Editing a minibinder against a Rhodovarius DUF3293 protein

The target is a DUF3293 domain-containing protein from Rhodovarius sp., and the binder is an 87-residue minibinder. Structures and outcomes here are computed rather than measured, with each effect judged by comparing predicted interfaces.

Target sequence: MRPALERVFRASAYHVDGRLLRVGRRPLWPGPPAVLLTAHNPHSRRHPPGWNARMLRALDAALRRNPWREAESGQGAWLEIQRLVEMDARAGLVLARRFRQNAVLVLKRHQPPILVILVRAP

Starting design: MTKEEAKKAKEVLDKLSDEAVESFLEVMIMFAEQLSDPDNDYTEEQLIEQYKVLFDDPDEFEVFLILAKAYIEIGDLDELIKIVDSV

Predicted structure:
């Protein structure tokens, strides 16, 4: 299950700042350290609509002190809303776990996007 | 954790802002919990490689691993911090 989920994330395209990014590939990230975060439950379960909306609002509230821009990821017919947040990767990972994300995309200047898998988010 | 390891940990952590120390320790706990999770399918080596990308400074990552090991053995973050601060 985790290898299948990882393959899905690695195969996804990430549309960020007018760029199409892919894990481990060009183009390299030109900006400051950043992460992509989401509040959606993207692959294995759907939650009631009220739950997803509440989680998205909670994520946005947690990001009030960190400016963010919209981004998205997609694979086949599936589209997931993301937040591009300029923040330290470790702080980004802490938020990703808090919001039960299965993965976070880490962006470091002049590097290809890096995928971090969060196994067993609480 | 040896006294030498604790001194290195203190030196490294003392260079970080309070906010950076907080995220450092929270990620260290996440690593330790993931490594200790009976449902974890990643080897220790695989988890080390996954977390390594979160660090630009190899000394910070070395201290991260030292503290994670100590945390697994002690099981109490406050006690771990007291040990590091006491050196």
């Amino acid at each position: 299950m985790r290898p299948a989920l990882e393959r899905v994330f690695r195969a996804s395209a990430y549309h960020v700042d007018g760029r199409l990014l892919r894990v481990g590939r060009r183009p390299l990230w030109p900006g400051p350290p950043a992460v992509l975060l989401t509040a959606h439950n993207p692959h294995s379960r759907r939650h009631p609509p009220g739950w997803n909306a509440r989680m998205l609002r909670a994520l946005d509230a947690a990001l009030r002190r960190n400016p963010w821009r919209e981004a998205e990821s997609g694979q086949g017919a599936w589209l997931e809303i993301q937040r591009l947040v300029e923040m330290d990767a470790r702080a980004g990972l802490v938020l990703a776990r808090r919001f039960r994300q299965n993965a976070v995309l880490v962006l470091k200047r002049h590097q290809p996007p890096i995928l971090v898998i969060l196994v067993r988010a609480p | 954790m040896t006294k030498e390891e604790a001194k290195k940990a203190k030196e490294v952590l003392d260079k970080l802002s309070d906010e950076a120390v907080e995220s450092f320790l929270e990620v260290m706990i996440m690593f330790a919990e993931q490594l200790s999770d009976p449902d974890n399918d990643y080897t220790e080596e695989q988890l080390i490689e996954q977390y390594k990308v979160l660090f630009d400074d190899p000394d910070e990552f070395e201290v991260f691993l030292i503290l994670a090991k100590a945390y697994i053995e002690i099981g109490d973050l406050d006690e771990l911090i007291k040990i590091v601060d006491s050196v």

The binder's second helix lies against a target helix bearing Arg90, Leu93, Val94 and Arg97. Its third helix ends near target Ala89, Lys108 and Ile114, while the loop between these binder helices reaches both ends of the target chain. Each mutant is made from, and compared with, the parent sequence, meaning the best design so far.

Problem. Binder Leu54, in the third helix, rests against target Ala89 and makes a backbone hydrogen bond to Arg90. What does L54W do?

Solution. Predicted affinity falls sharply, and no reliable binding pose emerges. The double ring of tryptophan is probably too large for this site.

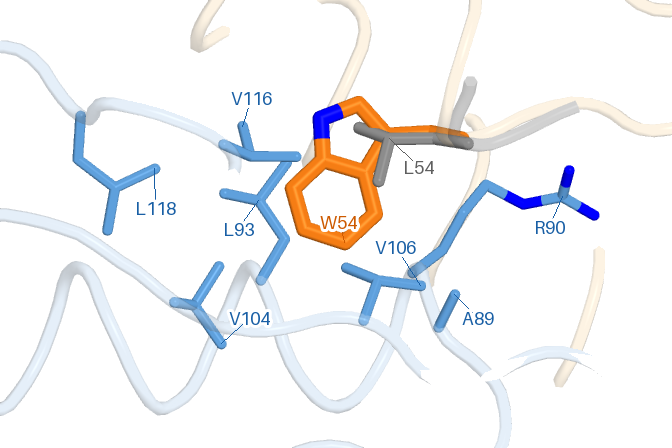
L54W, with the old side chain gray, the new one orange and target residues, including Ala89, Arg90 and Leu93, blue. Here and below, any dashes link polar atoms that lie close in one sampled model; the text follows the consensus of the predictions, so the two can differ.

Problem. Binder Met30, in the second helix, lies against target Leu93 and Arg97. How does M30T fare?

Solution. The predicted effect is negative. Thr30 keeps both neighbors and adds a hydrogen bond to target Arg97. Among other shifts, binder Ser23 loses target Arg90. A short, polar side chain may cover this greasy surface less well.

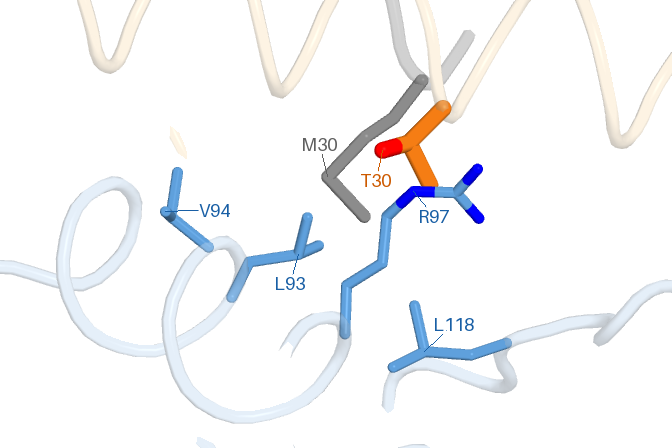
M30T beside target Leu93, Val94 and Arg97.

Problem. What if M30D replaces the same methionine, beside target Leu93 and Arg97, with an acid?

Solution. The calculation disfavors it and leaves the binder's placement uncertain. Burying a charge against leucine likely costs more than the nearby arginine can repay.

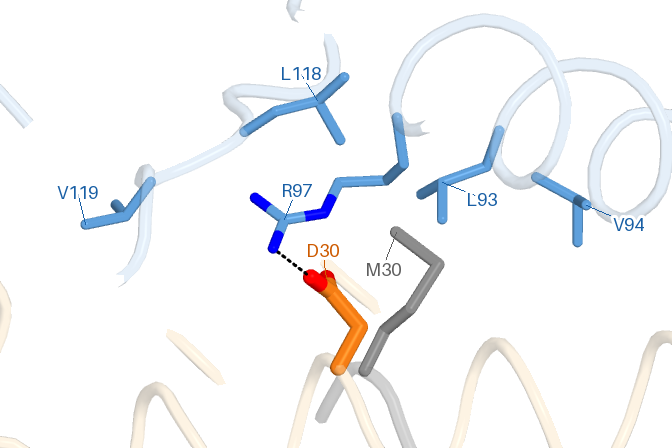
M30D with target Leu93, Arg97 and Leu118.

Problem. L54F puts a phenyl ring where binder Leu54 meets target Ala89 and Arg90. What follows?

Solution. The edit is predicted to be tolerated, without advantage, so leucine stays. Phe54 keeps the backbone bond and touches target Ala89, Arg90, Leu93, Val106 and Val116. The site apparently admits one nonpolar ring, though more contacts need not mean a better interface.

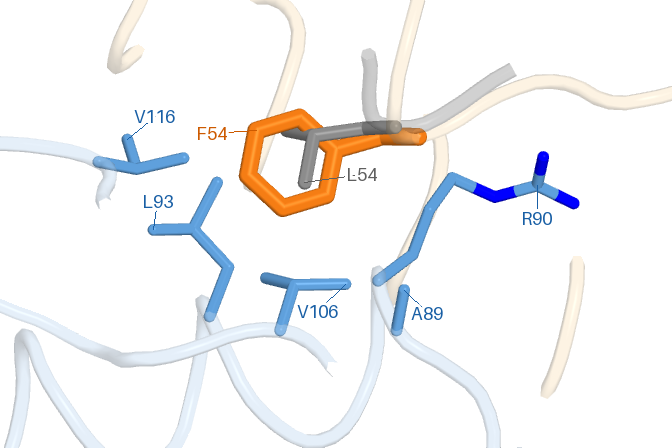
L54F among target Ala89, Arg90, Leu93, Val106 and Val116.

Problem. Binder Asp41, in the loop, only grazes target Arg2. Does D41A matter?

Solution. Predicted affinity is essentially unchanged. Ala41 has no lasting target contact, suggesting that the aspartate contributes little.

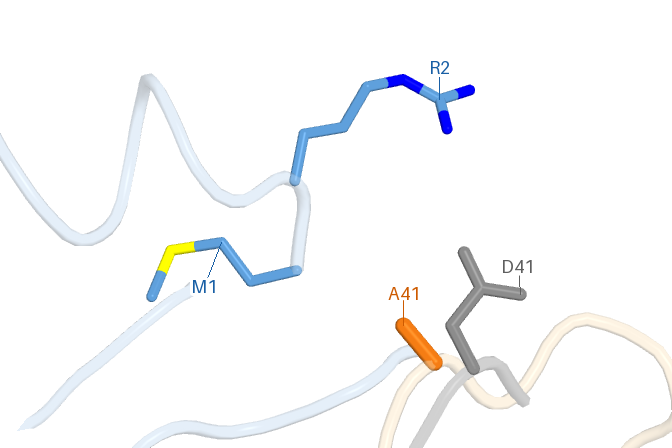
D41A near target Met1 and Arg2.

Problem. Binder Phe55, just past the third helix, leans on target Arg90. What is the effect of F55L?

Solution. The modelled interface deteriorates severely, leaving no dependable pose. An aromatic face can stack against arginine's flat, charged group, and leucine's inability to do so may explain the loss.

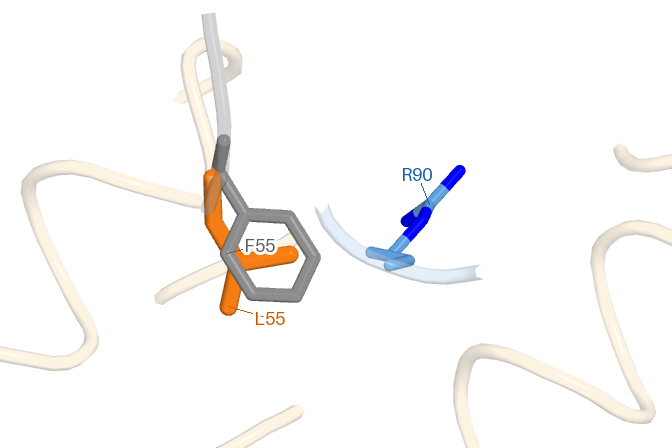
F55L beside target Arg90.

Problem. Binder Val53, in the third helix, touches target Ile114 and makes a backbone hydrogen bond to Lys108. How does V53L compare?

Solution. The predicted effect is neutral. Leu53 keeps both interactions. Nearby, binder Gln50 gains target Val116, while binder Leu54 trades target Ala89 and its bond to Arg90 for Leu93. These shifts may cancel out.

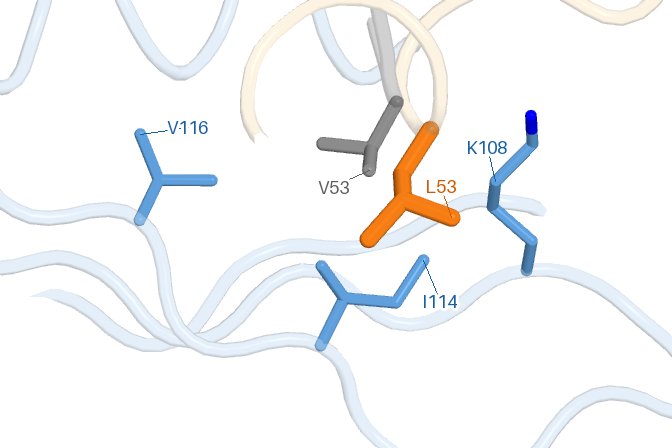
V53L with target Lys108, Ile114 and Val116.

Problem. D41E lengthens the binder's loop acid that skims target Arg2. What happens?

Solution. The calculation shows no preference. Glu41 forms a salt bridge with target Arg2, but such pairs often yield little when water competes for both charges.

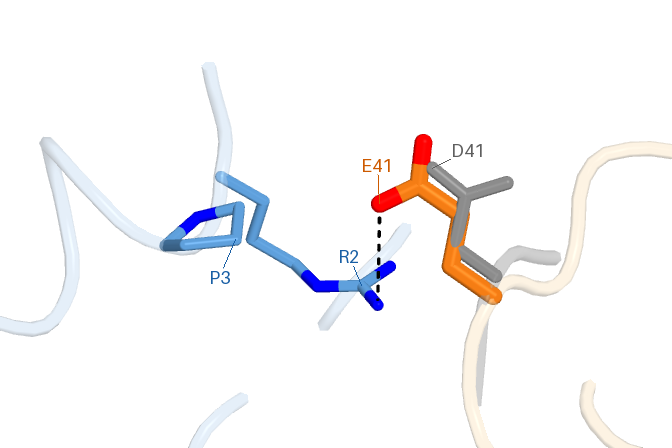
D41E near target Arg2 and Pro3.

Problem. Binder Asp39, in the same loop, forms a salt bridge with target Arg120. What does D39V do?

Solution. Predicted affinity holds steady. Val39 finds no regular partner, while binder Gln50 gains contact with target Val116. The bridge seems dispensable, and the starting design remains the parent sequence.

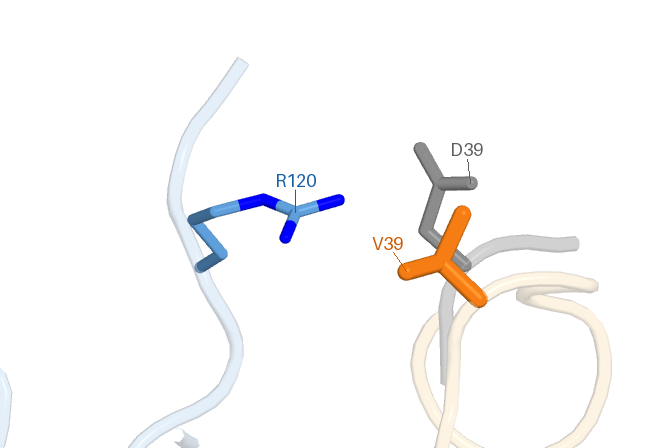
D39V beside target Arg120.

Problem. Binder Gln50, in the third helix, makes only glancing contact with target Val116 and Ile117. What comes of shortening it with Q50N?

Solution. Predicted affinity rises greatly, and this mutant becomes the parent sequence. Asn50 settles against both residues and hydrogen-bonds to the backbone of target Ile117, while binder Leu54 gains packing against target Arg90. The shorter side chain probably holds its amide at a suitable distance from the target strand.

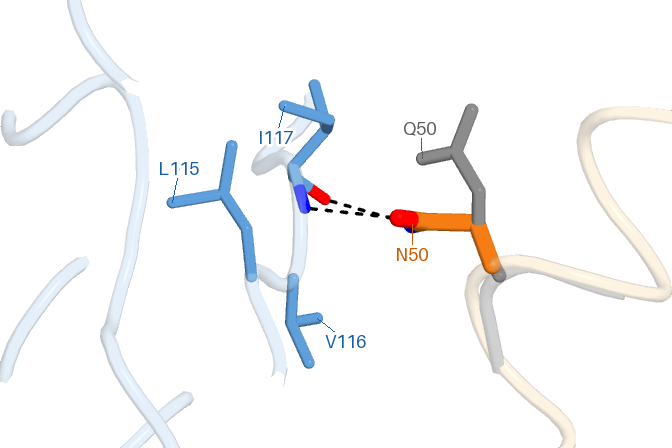
Q50N alongside target Leu115, Val116 and Ile117.

Problem. M30I places a branched hydrocarbon where binder Met30 touches target Leu93 and Arg97. How does it fare?

Solution. The modelled interface is about as good as before, so methionine stays. Ile30 keeps both contacts, and binder Leu54 shifts from target Val116 to Leu93. Taken with threonine and aspartate, this suggests that nonpolar character matters more here than exact shape.

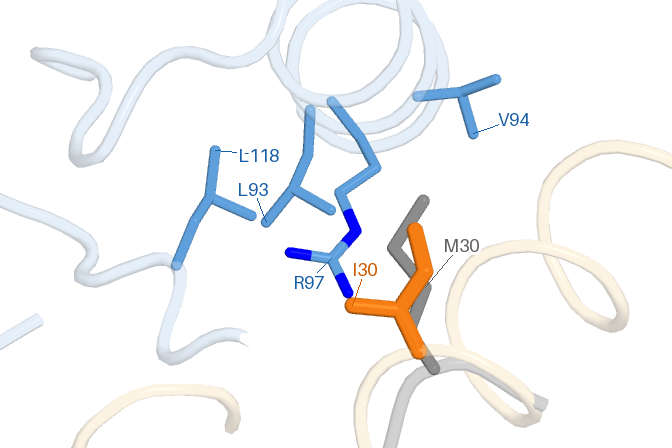
M30I with target Leu93, Val94 and Arg97.

Problem. Binder Asp56, in the loop after the third helix, forms a salt bridge with target Lys108. What does D56W bring?

Solution. The edit is predicted to be damaging. Trp56 lies against the lysine without pairing with its charge, and binder Leu54 loses its backbone bond to target Arg90. Either loss could be responsible.

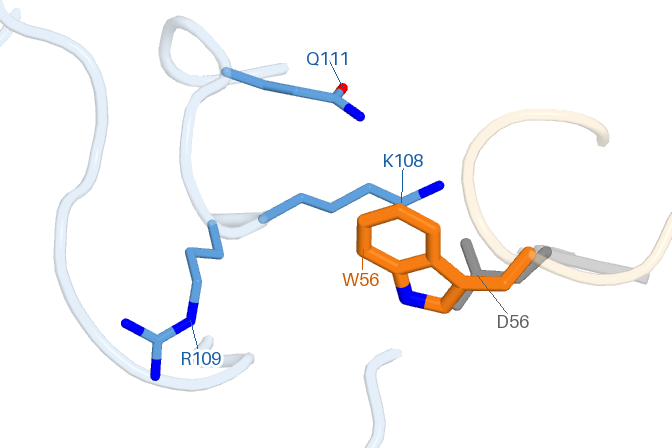
D56W near target Lys108, Arg109 and Gln111.

Problem. Binder Gln34, in the second helix, contacts target Val119. What is the effect of Q34M?

Solution. Predicted affinity hardly moves. Met34 touches the same valine and gains no partner, so removing polarity alone appears to achieve little.

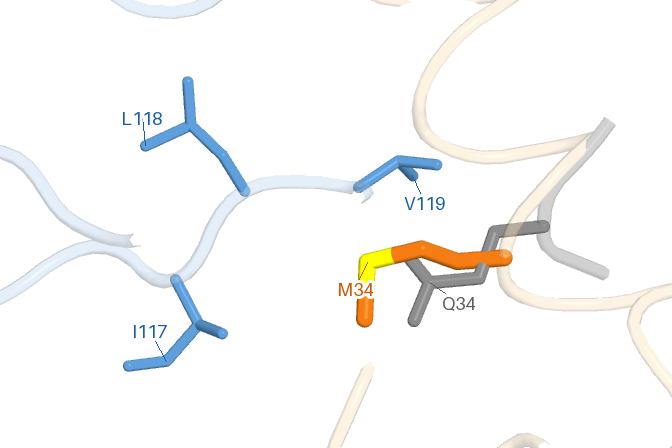
Q34M beside target Ile117, Leu118 and Val119.

Problem. Binder Leu54 now sits against target Ala89, Arg90 and Val116, with its backbone bond to Arg90. How does L54Y compare?

Solution. The predicted effect is strongly negative, with no trustworthy pose. Tyrosine differs from the tolerated phenylalanine only by a hydroxyl, which may lack room or a hydrogen-bond partner here.

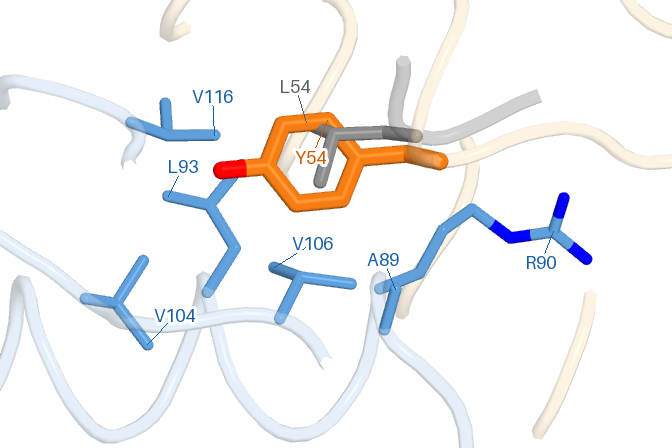
L54Y among target Ala89, Arg90, Leu93, Val104, Val106 and Val116.

Problem. What if L54D puts a small acid in that leucine's place, next to target Ala89, Arg90 and Val116?

Solution. It is heavily disfavored by the calculation, and the binder cannot be placed with confidence. Aspartate presumably underfills the site and brings charge into nonpolar surroundings.

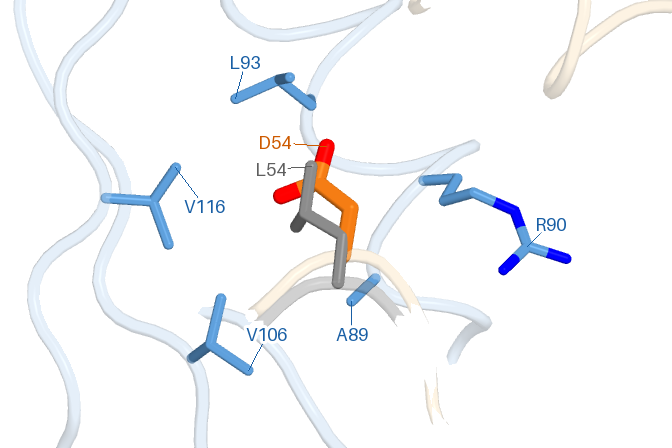
L54D laid onto the parent sequence's pose, with target Ala89, Arg90, Leu93, Val106 and Val116.

Problem. V53A trims binder Val53, which touches target Ile114 and makes a backbone bond to Lys108. What happens?

Solution. The modelled interface improves, and V53A joins Q50N in the parent sequence. Ala53 keeps both interactions. Binder Phe55 gains a backbone hydrogen bond to target Lys108, although binder Leu54 loses packing against target Arg90. Valine and leucine both fit, but alanine may let the neighboring backbone approach the lysine more closely.

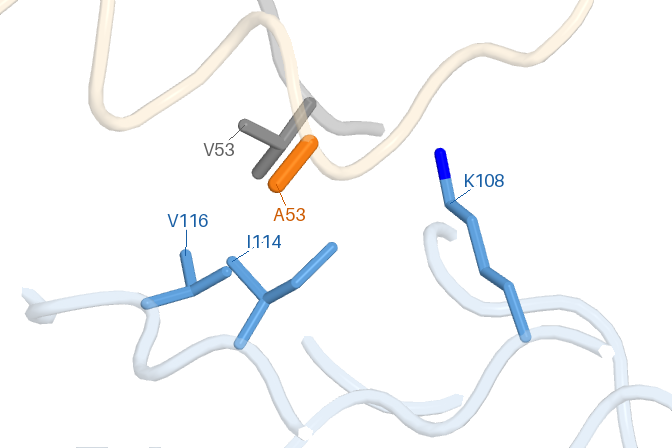
V53A with target Lys108, Ile114 and Val116.

Problem. Binder Glu26, in the second helix, rests on target Val94. Does E26S make a difference?

Solution. The predicted effect is negligible, and glutamate stays. Ser26 scarcely reaches the valine, implying that this contact carries little weight.

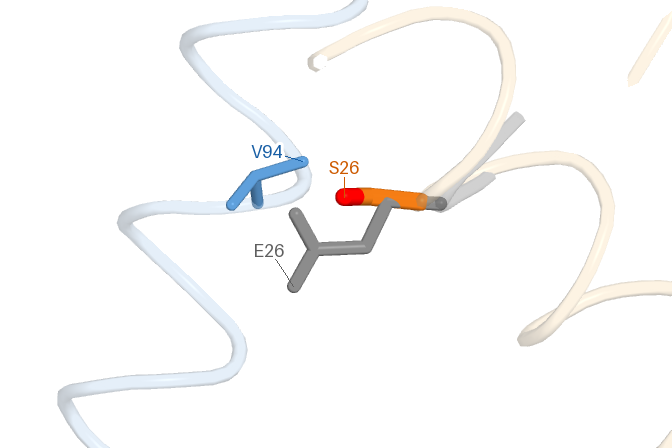
E26S beside target Val94.

Problem. In the current parent sequence, binder Asp41 brushes target Met1, Arg2 and Pro3. What does D41E do in this setting?

Solution. Predicted affinity again stays level, and the edit is not kept. Glu41 now rests against target Pro3 with no salt bridge, consistent with a loosely constrained position at the rim.

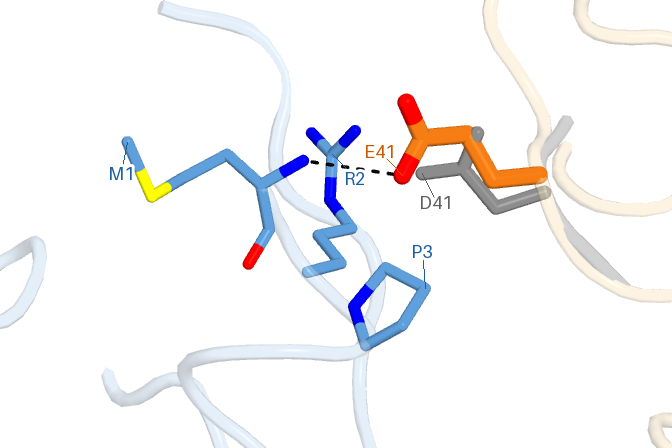
D41E near target Met1, Arg2 and Pro3.

Problem. Q34F introduces an aromatic ring where binder Gln34 touches target Val119. How does it fare?

Solution. The edit is predicted to be advantageous and enters the parent sequence. Phe34 spans target Ile117, Leu118 and Val119. Binder Asp37 gains target Val119 and binder Tyr42 gains target Met1 and Pro3, while binder Asn50 loses its packing but still hydrogen-bonds to the strand. A broad, rigid ring probably covers this patch better than flexible methionine or glutamine.

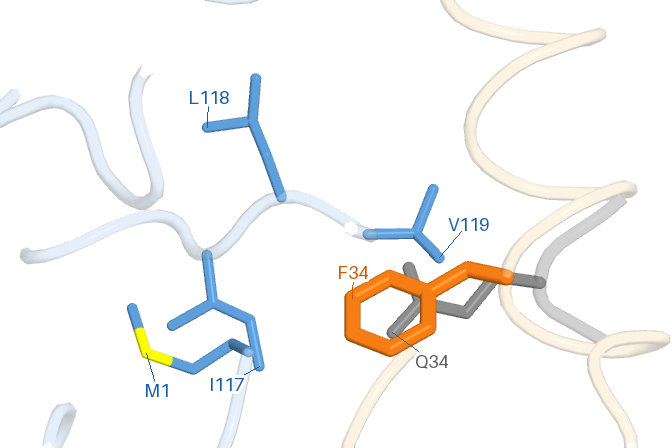
Q34F with target Met1, Ile117, Leu118 and Val119.

The best design carries Q34F, Q50N and V53A. The calculation strongly favors it over the starting design, and its interface is predicted with confidence.

Final sequence: MTKEEAKKAKEVLDKLSDEAVESFLEVMIMFAEFLSDPDNDYTEEQLIENYKALFDDPDEFEVFLILAKAYIEIGDLDELIKIVDSV

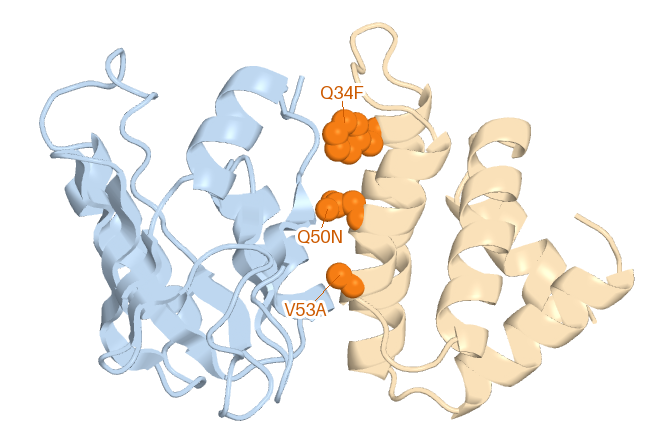
The final complex, with the target pale blue, the binder pale orange and the side chains from Q34F, Q50N and V53A as orange spheres.

Against this target, the predictions favor a nonpolar core with closely fitted hydrogen bonds beside it. Binder position 54, facing target Ala89 and Val116, suits leucine or phenylalanine, whereas tryptophan, tyrosine and aspartate are strongly disfavored. Position 55 favors an aromatic ring over leucine against target Arg90. Position 30 suits methionine or isoleucine against target Leu93 and Arg97, and short polar or acidic side chains are best avoided there.

Along the target strand and the adjoining loops, the predictions favor asparagine at binder position 50 to bond with the backbone, a small alanine at 53, and phenylalanine at 34 to cover target Ile117 through Val119. Binder Asp56, paired with target Lys108, is preferred to a bulky tryptophan. Binder positions 26, 39 and 41 tolerate the substitutions tried, and making or breaking the salt bridges at 39 and 41 does little to predicted affinity.